Student: One residue stands out in this site, a lone cysteine among serines, tyrosines and charged side chains. The target is a DUF1460 domain-containing protein from Bacteroidales, and the binder is an 86-residue minibinder. Here are the two chains.
Target sequence: MKKWMVFVWSTLVCMACSAQEKADYTPEDRAIFDTYVQAMQGKEHLPLGDLLVETAKFFKDRPYVASTLEKEPERLVINLRELDCTTLVESVLALARTVKAGNPSFEAYAGQLKQLRYRQGEIHDYTDRLHYFSDWIHENRRKGIVRDVTSAIGGEPYRLKMSFMSAHPDKYRQLKAHSEWVKVMREKEQEISSRETYACIPEKEIERCGSGMRNGDIVCFVTNIEGLDISHVGFIDREGEMLTFIHASSSAGKVIVNPESLQTYVTDGKRTTGVMIVRPQEP
Starting binder: MSRKLRLAKKLEKIVLKLASKKDKKKAEKIFEQYIEILEIEEKGEEEFESLSELNQFLEIERDFRKLIRKYSKNKEVRRLYEELVK

Folding the sequences together gives this model.
């Protein structure tokens, strides 16, 4: 008598680590997520770039707060209440990807955010967080989440020379407290510096290259600070004839559509020498 | 008081005289933020919880530079700023 064997390939076989992870969030963050999902009803089919602009504008006027991720032990922080330039980009991209994937849930959003923020989507410690945005670009390009379009739209080859965090460990609370992580950060800096994949649109070329920039592109402001890559980020947003961007502005104290053009913003910045343009990909 | 602090406060006095009533409150805030950064730098007290806080300092410097450019037709504003950023 042959036994009928039905092999059910269950996604539950190795769930122990994922099921035990705790995201750090408040009831207000869940409420903001629910409000966002409701606001995006009827907009789910927009091209991703347009949905990203809609999503970023949903956060307009939210307070600017830096360093909201600095929790020990390292864990996934979900903070939709208040944002800095990087957490705005990560939150908006994760939200829009969650909506595009269908059946949006807070748990699906958490998974998207974890994938964007952490190397290989894994949290072991502080050094797994993608602190340098050039490394964030590389990791998320490898994941197929973004494409670096800087070269395609007129950018020139650009070599990064990374050292900032490992050269200033006493200036970072967690590196000061965990000297073993300084070596890990130095190794990451050396890896980033060895990459020949980056391009940059110099300050003087931004207006000329602007026709190649699309709504929802991530604009990354390249800095001349020794050992550092990118000082600020936002989403490209074309407001009529003005090419501008949406960002969490510390000077405004909140998320804004920048009132001046991208060209003017870069020209005003002594520490900004050009931009990289990174294009989120449909999930 | 350090050289940079003296220059910044002298520059503030001139810019606030030039500012319209509409613009004066914003100019006061930008100078307050910039002077606070100078005070932190002089004491060697720069400390970051993250790279995000570095960006915050850079945004204040950007706002300051933009404010000074608005009044740069005044020769003394240009002279003081050039000395300040040396």
């Amino acid at each position: 008598m042959k036994k009928w064997m039905v092999f059910v390939w269950s996604t539950l076989v190795c769930m122990a680590c994922s099921a035990q992870e705790k995201a750090d969030y408040t009831p207000e963050d869940r409420a903001i997520f629910d409000t966002y999902v409701q606001a995006m009803q009827g907009k789910e089919h927009l091209p991703l770039g347009d949905l990203l602009v809609e999503t970023a504008k949903f956060f307009k006027d939210r307070p600017y707060v830096a360093s909201t991720l600095e929790k020990e032990p390292e864990r996934l922080v979900i903070n939709l209440r208040e944002l800095d330039c990087t957490t705005l980009v990560e939150s908006v991209l994760a939200l829009a990807r969650t909506v595009k994937a269908g059946n949006p849930s807070f748990e699906a959003y958490a998974g998207q955010l974890k994938q964007l923020r952490y190397r290989q989507g894994e949290i072991h410690d502080y050094t797994d967080r993608l602190h340098y945005f050039s490394d964030w670009i590389h990791e998320n390009r490898r994941k197929g989440i973004v494409r670096d379009v800087t070269s395609a739209i007129g950018g020139e080859p650009y070599r990064l020379k990374m050292s900032f965090m490992s050269a200033h460990p006493d200036k970072y609370r967690q590196l000061k407290a965990h000297s073993e992580w300084v070596k890990v950060m130095r190794e990451k800096e050396q890896e980033i510096s060895s990459r020949e994949t980056y391009a940059c649109i110099p300050e003087k070329e931004i207006e000329r290259c602007g026709s190649g920039m699309r709504n929802g592109d991530i604009v990354c402001f390249v800095t001349n600070i020794e050992g550092l890559d990118i000082s600020h980020v936002g989403f490209i947003d074309r407001e009529g004839e003005m090419l501008t961007f949406i960002h969490a502005s510390s000077s405004a104290g909140k998320v804004i559509v920048n009132p001046e053009s991208l060209q003017t913003y870069v020209t005003d910045g002594k520490r900004t020498t050009g931009v990289m343009i990174v294009r989120p990909q449909e999930p | 008081m350090s050289r940079k602090l003296r220059l910044a406060k002298k520059l503030e006095k001139i810019v606030l005289k030039l500012a319209s009533k509409k613009d004066k409150k914003k100019a006061e805030k930008i100078f307050e933020q910039y002077i606070e950064i100078l005070e932190i730098e002089e004491k060697g007290e720069e400390e970051f919880e993250s790279l995000s806080e570095l960006n915050q300092f850079l945004e204040i410097e950007r706002d300051f530079r933009k404010l000074i450019r608005k009044y740069s037709k005044n020769k003394e504003v240009r002279r003081l700023y050039e000395e300040l950023v040396k």
Where is that cysteine, and what surrounds it?

Tutor: It is the target's Cys85, with Asp84 and Thr86 beside it in the chain. Nearby surfaces offer aromatic and apolar side chains such as Phe164, Tyr172 and Leu228, and charged ones such as Lys171, Glu260 and Asp268. The binder meets them with its third helix and the loop before it. The structures are models, and every shift in binding is a computed forecast, not a laboratory result. The starting binder is our first working design.

Student: Take F48N. Phe48, in the binder's loop, packs on the target's Lys171 and Tyr172, and its backbone bonds with Lys171's backbone. Statement: F48N would impair recognition of the target. True?

Tutor: True, recognition would be impaired, by a plain margin, so the working design stays. Asn48 keeps the backbone bond but loses the packing. Probably a small polar side chain cannot replace the aromatic surface.

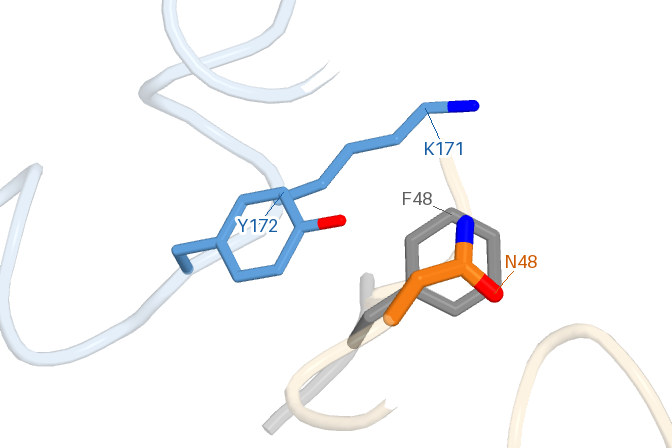
F48N beside the target's Lys171 and Tyr172, with the old side chain in gray, the new one in orange and the target's residues in blue. These views use one predicted model apiece and draw its polar contacts as dashes; the description keeps to bonds found in a majority of the models.

Student: Next is E53I. Glu53, on helix 3, hydrogen-bonds to the target's Ser67 and packs against it. Is the interaction with the target likely to be reinforced by E53I?

Tutor: No, likely left about as it is, and the change isn't adopted. Ile53 gives up Ser67 and packs on the target's Ala66 instead. The new apolar contact may roughly offset the lost polar one.

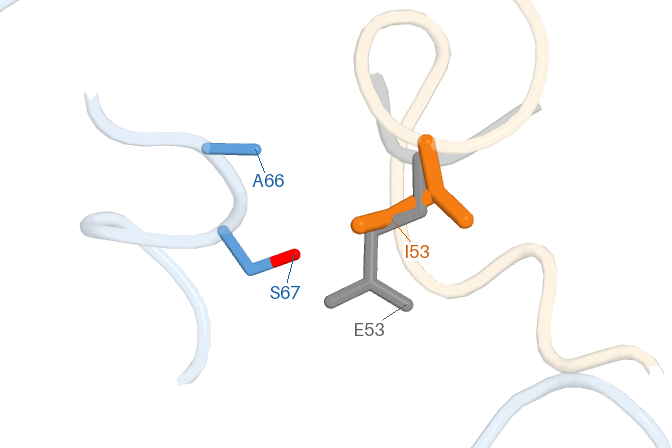
E53I, with the target's Ala66 and Ser67.

Student: Now a triple mutant: L51R, Q56R and E59Q, all on helix 3. Leu51 nestles among the target's Tyr132, Phe164, Met165, Tyr172 and Leu228. Gln56 packs on Tyr64 and Ser250, and Glu59 hydrogen-bonds to Tyr265. Is binding to the target diminished in this variant?

Tutor: Yes, predicted to be severely diminished, so the working design is unchanged. The model no longer places the binder with confidence, which leaves no new contacts to read. A charged arginine at 51 probably suits those largely apolar neighbors poorly, but the three changes can't be separated.

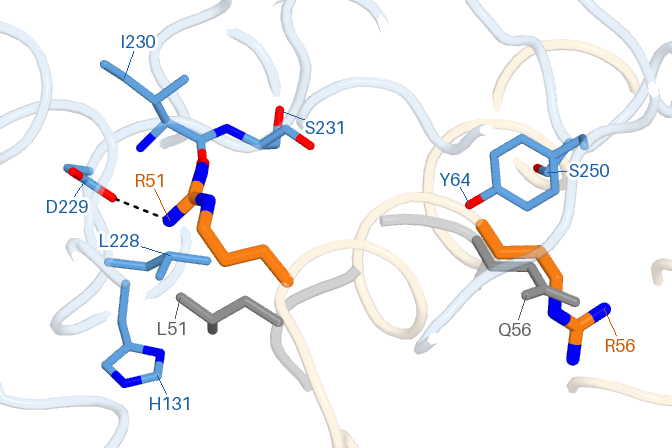
L51R and Q56R, with target residues including Tyr64, Leu228, Ile230 and Ser250.

Student: Back to the loop with F48V, replacing the same Phe48 that packs on the target's Lys171 and Tyr172. Statement: F48V would impair recognition of the target. True?

Tutor: True, recognition would plainly be impaired, and Phe48 stays. Val48 retains the backbone bond to Lys171 but not the packing. Valine is apolar yet small and not aromatic, so greasiness alone seems insufficient here.

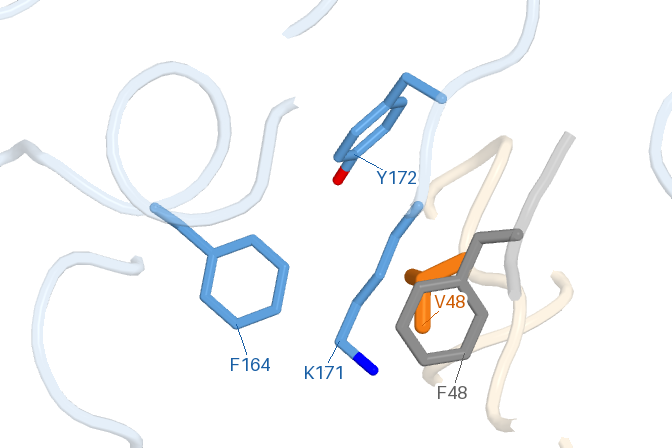
F48V, with the target's Phe164, Lys171 and Tyr172.

Student: L58Y and K66R come together on helix 3. Leu58 packs on the target's Ile225 and Arg271. Lys66 forms a salt bridge with Glu260 and packs on Asp268. Is the interaction with the target likely to be reinforced by this pair?

Tutor: No, likely undermined, and by a large margin; neither change is kept. Again the modelled pose is unreliable. K66R preserves the positive charge, so the bulk of Tyr58 is one suspect, but the pair doesn't settle which change does the harm.

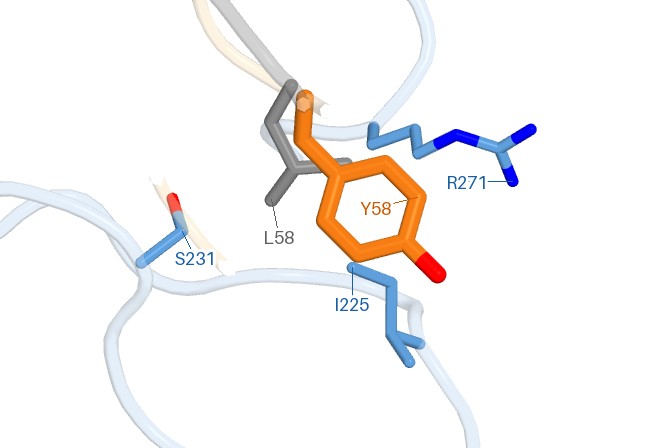
L58Y, with the target's Ile225, Ser231 and Arg271.

Student: Another triple: L51E, E59K and R62K. Leu51 still sits in its apolar surroundings, and Glu59 still bonds to the target's Tyr265. Arg62 hydrogen-bonds to Tyr265 and Thr272 and packs on Tyr265 and Asp268. Is binding to the target diminished in this variant?

Tutor: Yes, a large predicted loss, so the working design stands. No trustworthy pose remains. A negative charge at 51 is probably unwelcome among apolar side chains, though E59K and R62K may contribute just as much.

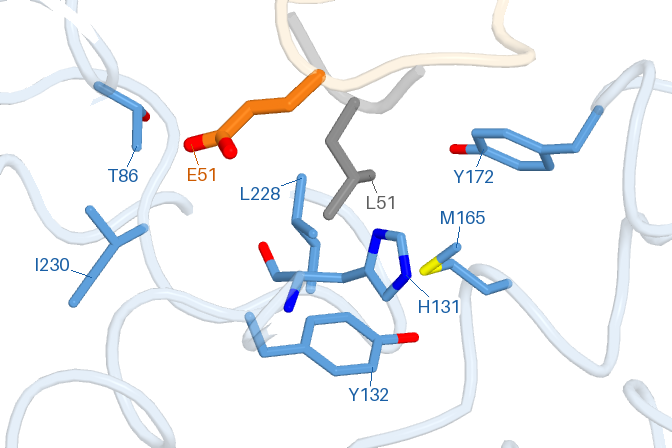
L51E laid onto the earlier design's pose, with target residues including Tyr132, Met165, Tyr172 and Leu228.

Student: Then try one of those positions alone: E59A. It removes the side chain that hydrogen-bonds to the target's Tyr265. Statement: E59A would impair recognition of the target. True?

Tutor: True, recognition would be badly impaired, and Glu59 is retained. The binder's placement becomes uncertain. Alanine cannot make that side-chain hydrogen bond, which probably matters, but one lost bond hardly explains so large a drop.

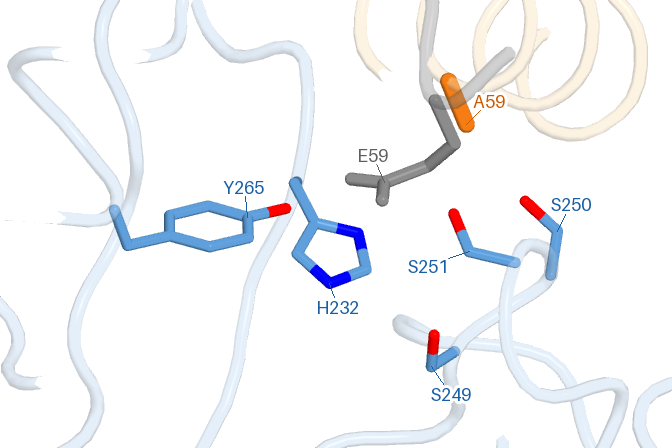
E59A, with target residues including Tyr265, His232 and Ser251.

Student: R65N is next. Arg65 hydrogen-bonds to the backbone of the target's Thr267 and Asp268, and packs on Lys270. Is the interaction with the target likely to be reinforced by R65N?

Tutor: No, likely left much as it is, so the working design keeps Arg65. Asn65 still packs on Lys270 but loses both backbone bonds, and the binder's Glu47 loses its salt bridge with the target's Lys176. The contacts don't explain why the forecast holds steady.

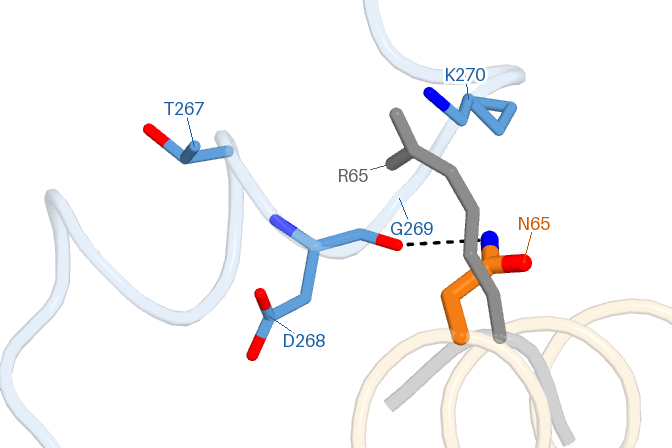
R65N, with the target's Thr267, Asp268, Gly269 and Lys270.

Student: What about Q56E? Gln56 packs on the target's Tyr64 and Ser250 without a hydrogen bond to either. Is binding to the target diminished in the Q56E variant?

Tutor: No; it is predicted to be enhanced, by a plain margin, and Q56E joins the working design. Glu56 keeps the packing and adds a hydrogen bond to Tyr64, although the binder's Asn55 loses its bond to Ser231's backbone. A charged carboxylate is probably a strong partner for the tyrosine hydroxyl.

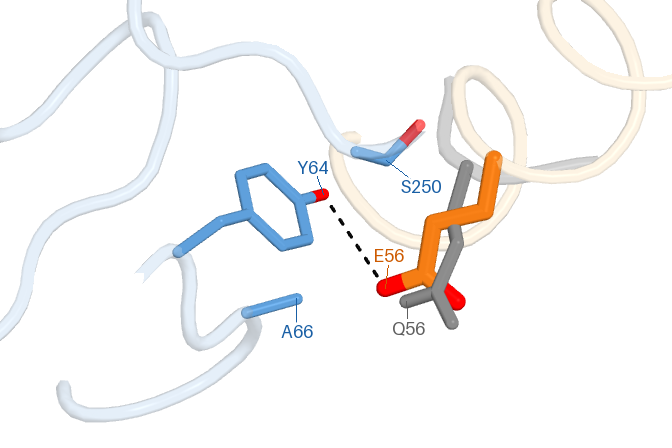
Q56E, with the target's Tyr64, Ala66 and Ser250.

Student: On that new background come E46D, E53R and R62Y. Glu46, in the loop, forms a salt bridge with the target's Lys171, and Glu53 bonds to Ser67. Arg62 now forms a salt bridge with Glu260 and packs on Tyr265, Asp268 and Gly269. Statement: these changes would impair recognition of the target. True?

Tutor: True, recognition would be greatly impaired, and none is carried forward. The model loses its confident placement. Tyr62 lacks arginine's positive charge near Glu260 and Asp268, a likely cost, but all three changes share the result.

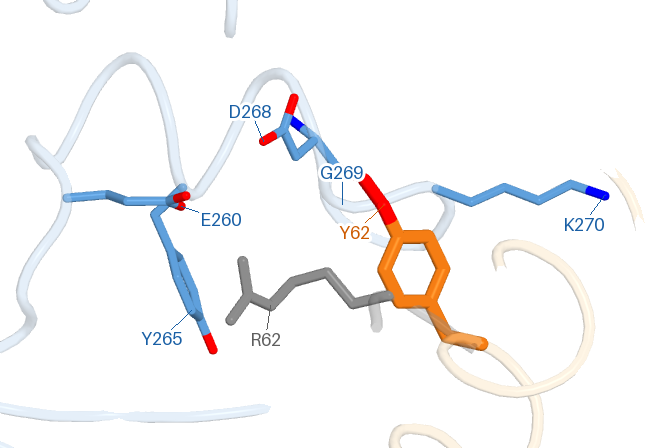
R62Y, with the target's Glu260, Tyr265, Asp268, Gly269 and Lys270.

Student: L54I and R65K are subtler. Leu54 packs on the target's Phe164, while Arg65 makes its backbone bonds to Thr267 and Asp268 and packs on Lys270. Is the interaction with the target likely to be reinforced by them?

Tutor: Yes, likely reinforced, by a plain margin, and both enter the working design. Ile54 packs on Leu228 as well as Phe164. Lys65 keeps only the bond to Thr267's backbone, while the binder's Glu61 gains a salt bridge with Arg271. The wider apolar contact at 54 may help, but the pair shares the credit.

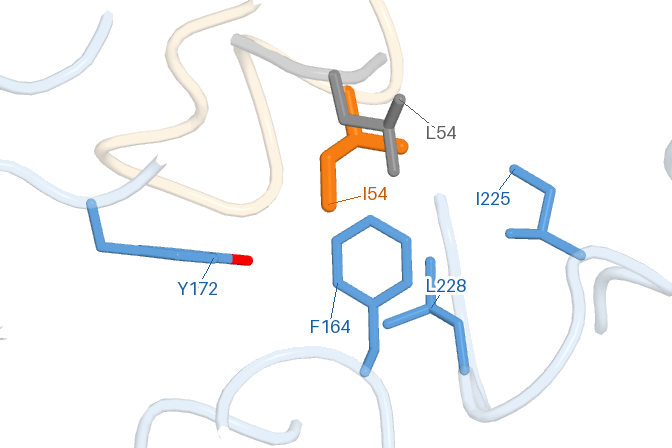
L54I, with the target's Phe164, Tyr172, Ile225 and Leu228.

Student: Now R62N with K66D. Arg62 bonds to Tyr265's backbone and packs on Tyr265 and Asp268; Lys66 pairs with the target's Glu260 and packs on Asp268. Is binding to the target diminished in this variant?

Tutor: Yes, a large predicted loss, so both basic residues stay. No dependable pose survives. The mutant removes two positive charges and adds a negative one near acidic Glu260 and Asp268, so repulsion is a likely factor. The shares of the two changes remain unknown.

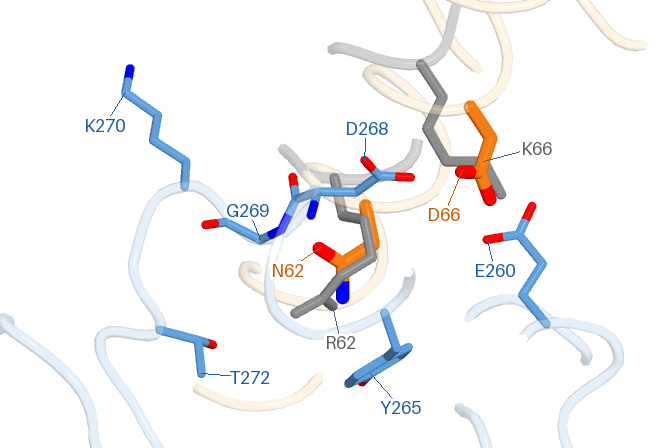
R62N and K66D, with target residues including Glu260, Tyr265 and Asp268.

Student: F48Y, L58V and V85E arrive together. Phe48 packs on the target's Phe164, Lys171 and Tyr172, and Leu58 on Ile225 and Arg271. Val85, on helix 4, only grazes Lys270. Statement: this trio would impair recognition of the target. True?

Tutor: Not true; recognition would improve, by a plain margin, and all three are carried forward. Tyr48 keeps the packing and the backbone bond. Val58 keeps Arg271 but loses Ile225, and Glu85 forms a salt bridge with Lys270. That new pairing of opposite charges may help, but the trio isn't separated.

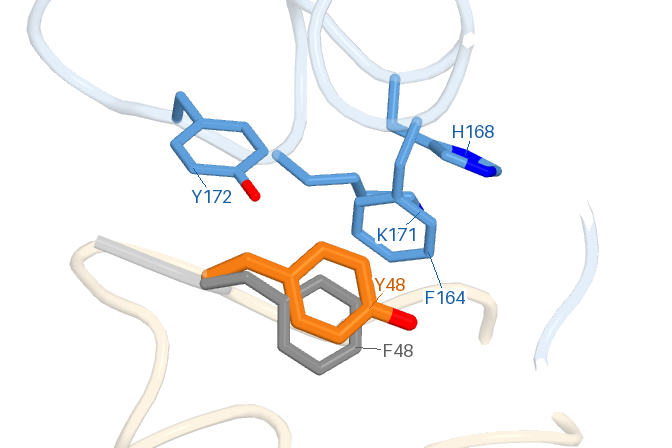
F48Y, with the target's Phe164, His168, Lys171 and Tyr172.

Student: E59T and R62Y return to familiar ground. Glu59 bonds to and packs on the target's Tyr265. Arg62 pairs with Glu260, bonds to Tyr265's backbone and packs on Asp268 and Gly269. Is the interaction with the target likely to be reinforced by these changes?

Tutor: No, likely undermined, and heavily; the working design keeps both residues. The pose is no longer dependable. Losing arginine's charge beside Glu260 is a plausible cost, but E59T could account for much of the fall.

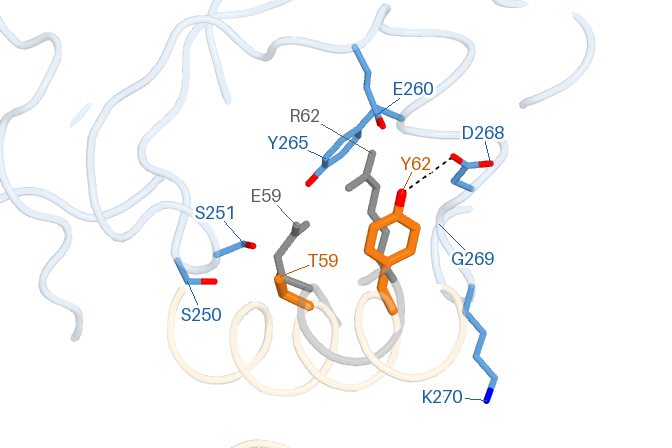
R62Y and E59T, with target residues including Glu260, Tyr265 and Asp268.

Student: In the loop, E49L replaces a glutamate that forms a salt bridge with the target's Arg173 but sits close to the like-charged Glu70. Is binding to the target diminished in the E49L variant?

Tutor: Yes, plainly diminished in the prediction, so Glu49 stays. Leu49 packs on Ser67 and Arg173 but cannot form the salt bridge, probably the main cost. The binder's Ser52 also loses its packing on Tyr64 and its bond to Cys85's backbone.

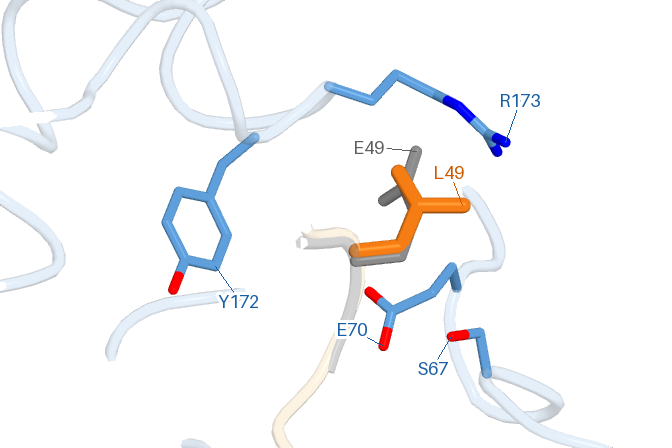
E49L, with the target's Ser67, Glu70, Tyr172 and Arg173.

Student: Then K26E, S52G and R69K. Lys26 has no steady contact with the target. Ser52 touches Tyr64, Ala66, Asp84 and Cys85, with hydrogen bonds to all but Ala66, and Arg69 forms a salt bridge with Asp268. Statement: this mutant would impair recognition of the target. True?

Tutor: Not true; recognition stays about steady, and the working design is left alone. Gly52 keeps its backbone bond to Tyr64 but loses the side-chain contacts, and Lys69 makes no steady contact. Several new contacts elsewhere, including Leu51 packing on Cys85, may compensate.

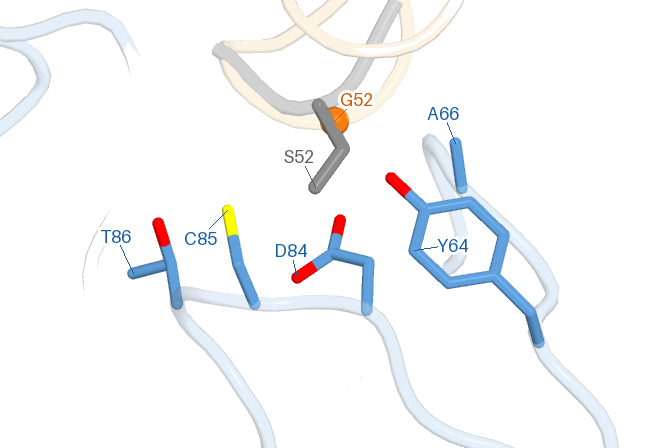
S52G, with the target's Tyr64, Ala66, Asp84, Cys85 and Thr86.

Student: That is the last mutant. Which design is the overall best?

Tutor: The one carrying Q56E, L54I, R65K, F48Y, L58V and V85E, predicted to bind far better than the start.
Final binder: MSRKLRLAKKLEKIVLKLASKKDKKKAEKIFEQYIEILEIEEKGEEEYESLSEINEFVEIERDFKKLIRKYSKNKEVRRLYEELEK

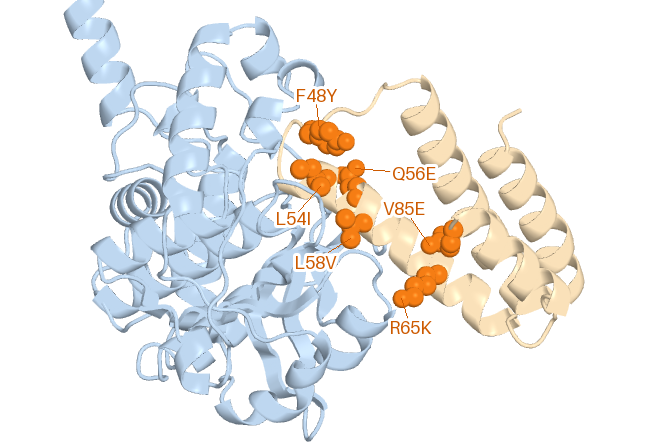
The whole final complex, with the target in pale blue, the binder in pale orange and the side chains that differ from the start as orange spheres.

Student: So what does this target want from a binder?

Tutor: The predictions favor an aromatic residue at 48, against Phe164, Lys171 and Tyr172; asparagine and valine each fall short. They favor glutamate at 49 for Arg173, at 56 for Tyr64, and above all at 59 for Tyr265, where alanine alone is very costly. At 51 and 54, apolar side chains suit the patch around Phe164 and Leu228; charge at 51 appears only in failing combinations.

Arg62 and Lys66 face acidic Glu260 and Asp268, so keeping them basic is the safer choice, though no single change tests either. Positions 53 and 65 look more tolerant: E53I and R65N each leave the forecast steady. Valine at 58 and Glu85 opposite Lys270 belong to an improved trio, so their separate worth is open. What to avoid, then, is shrinking the aromatic at 48, trimming Glu59, or placing negative charge beside the target's acidic residues without a basic partner such as Arg173 close by.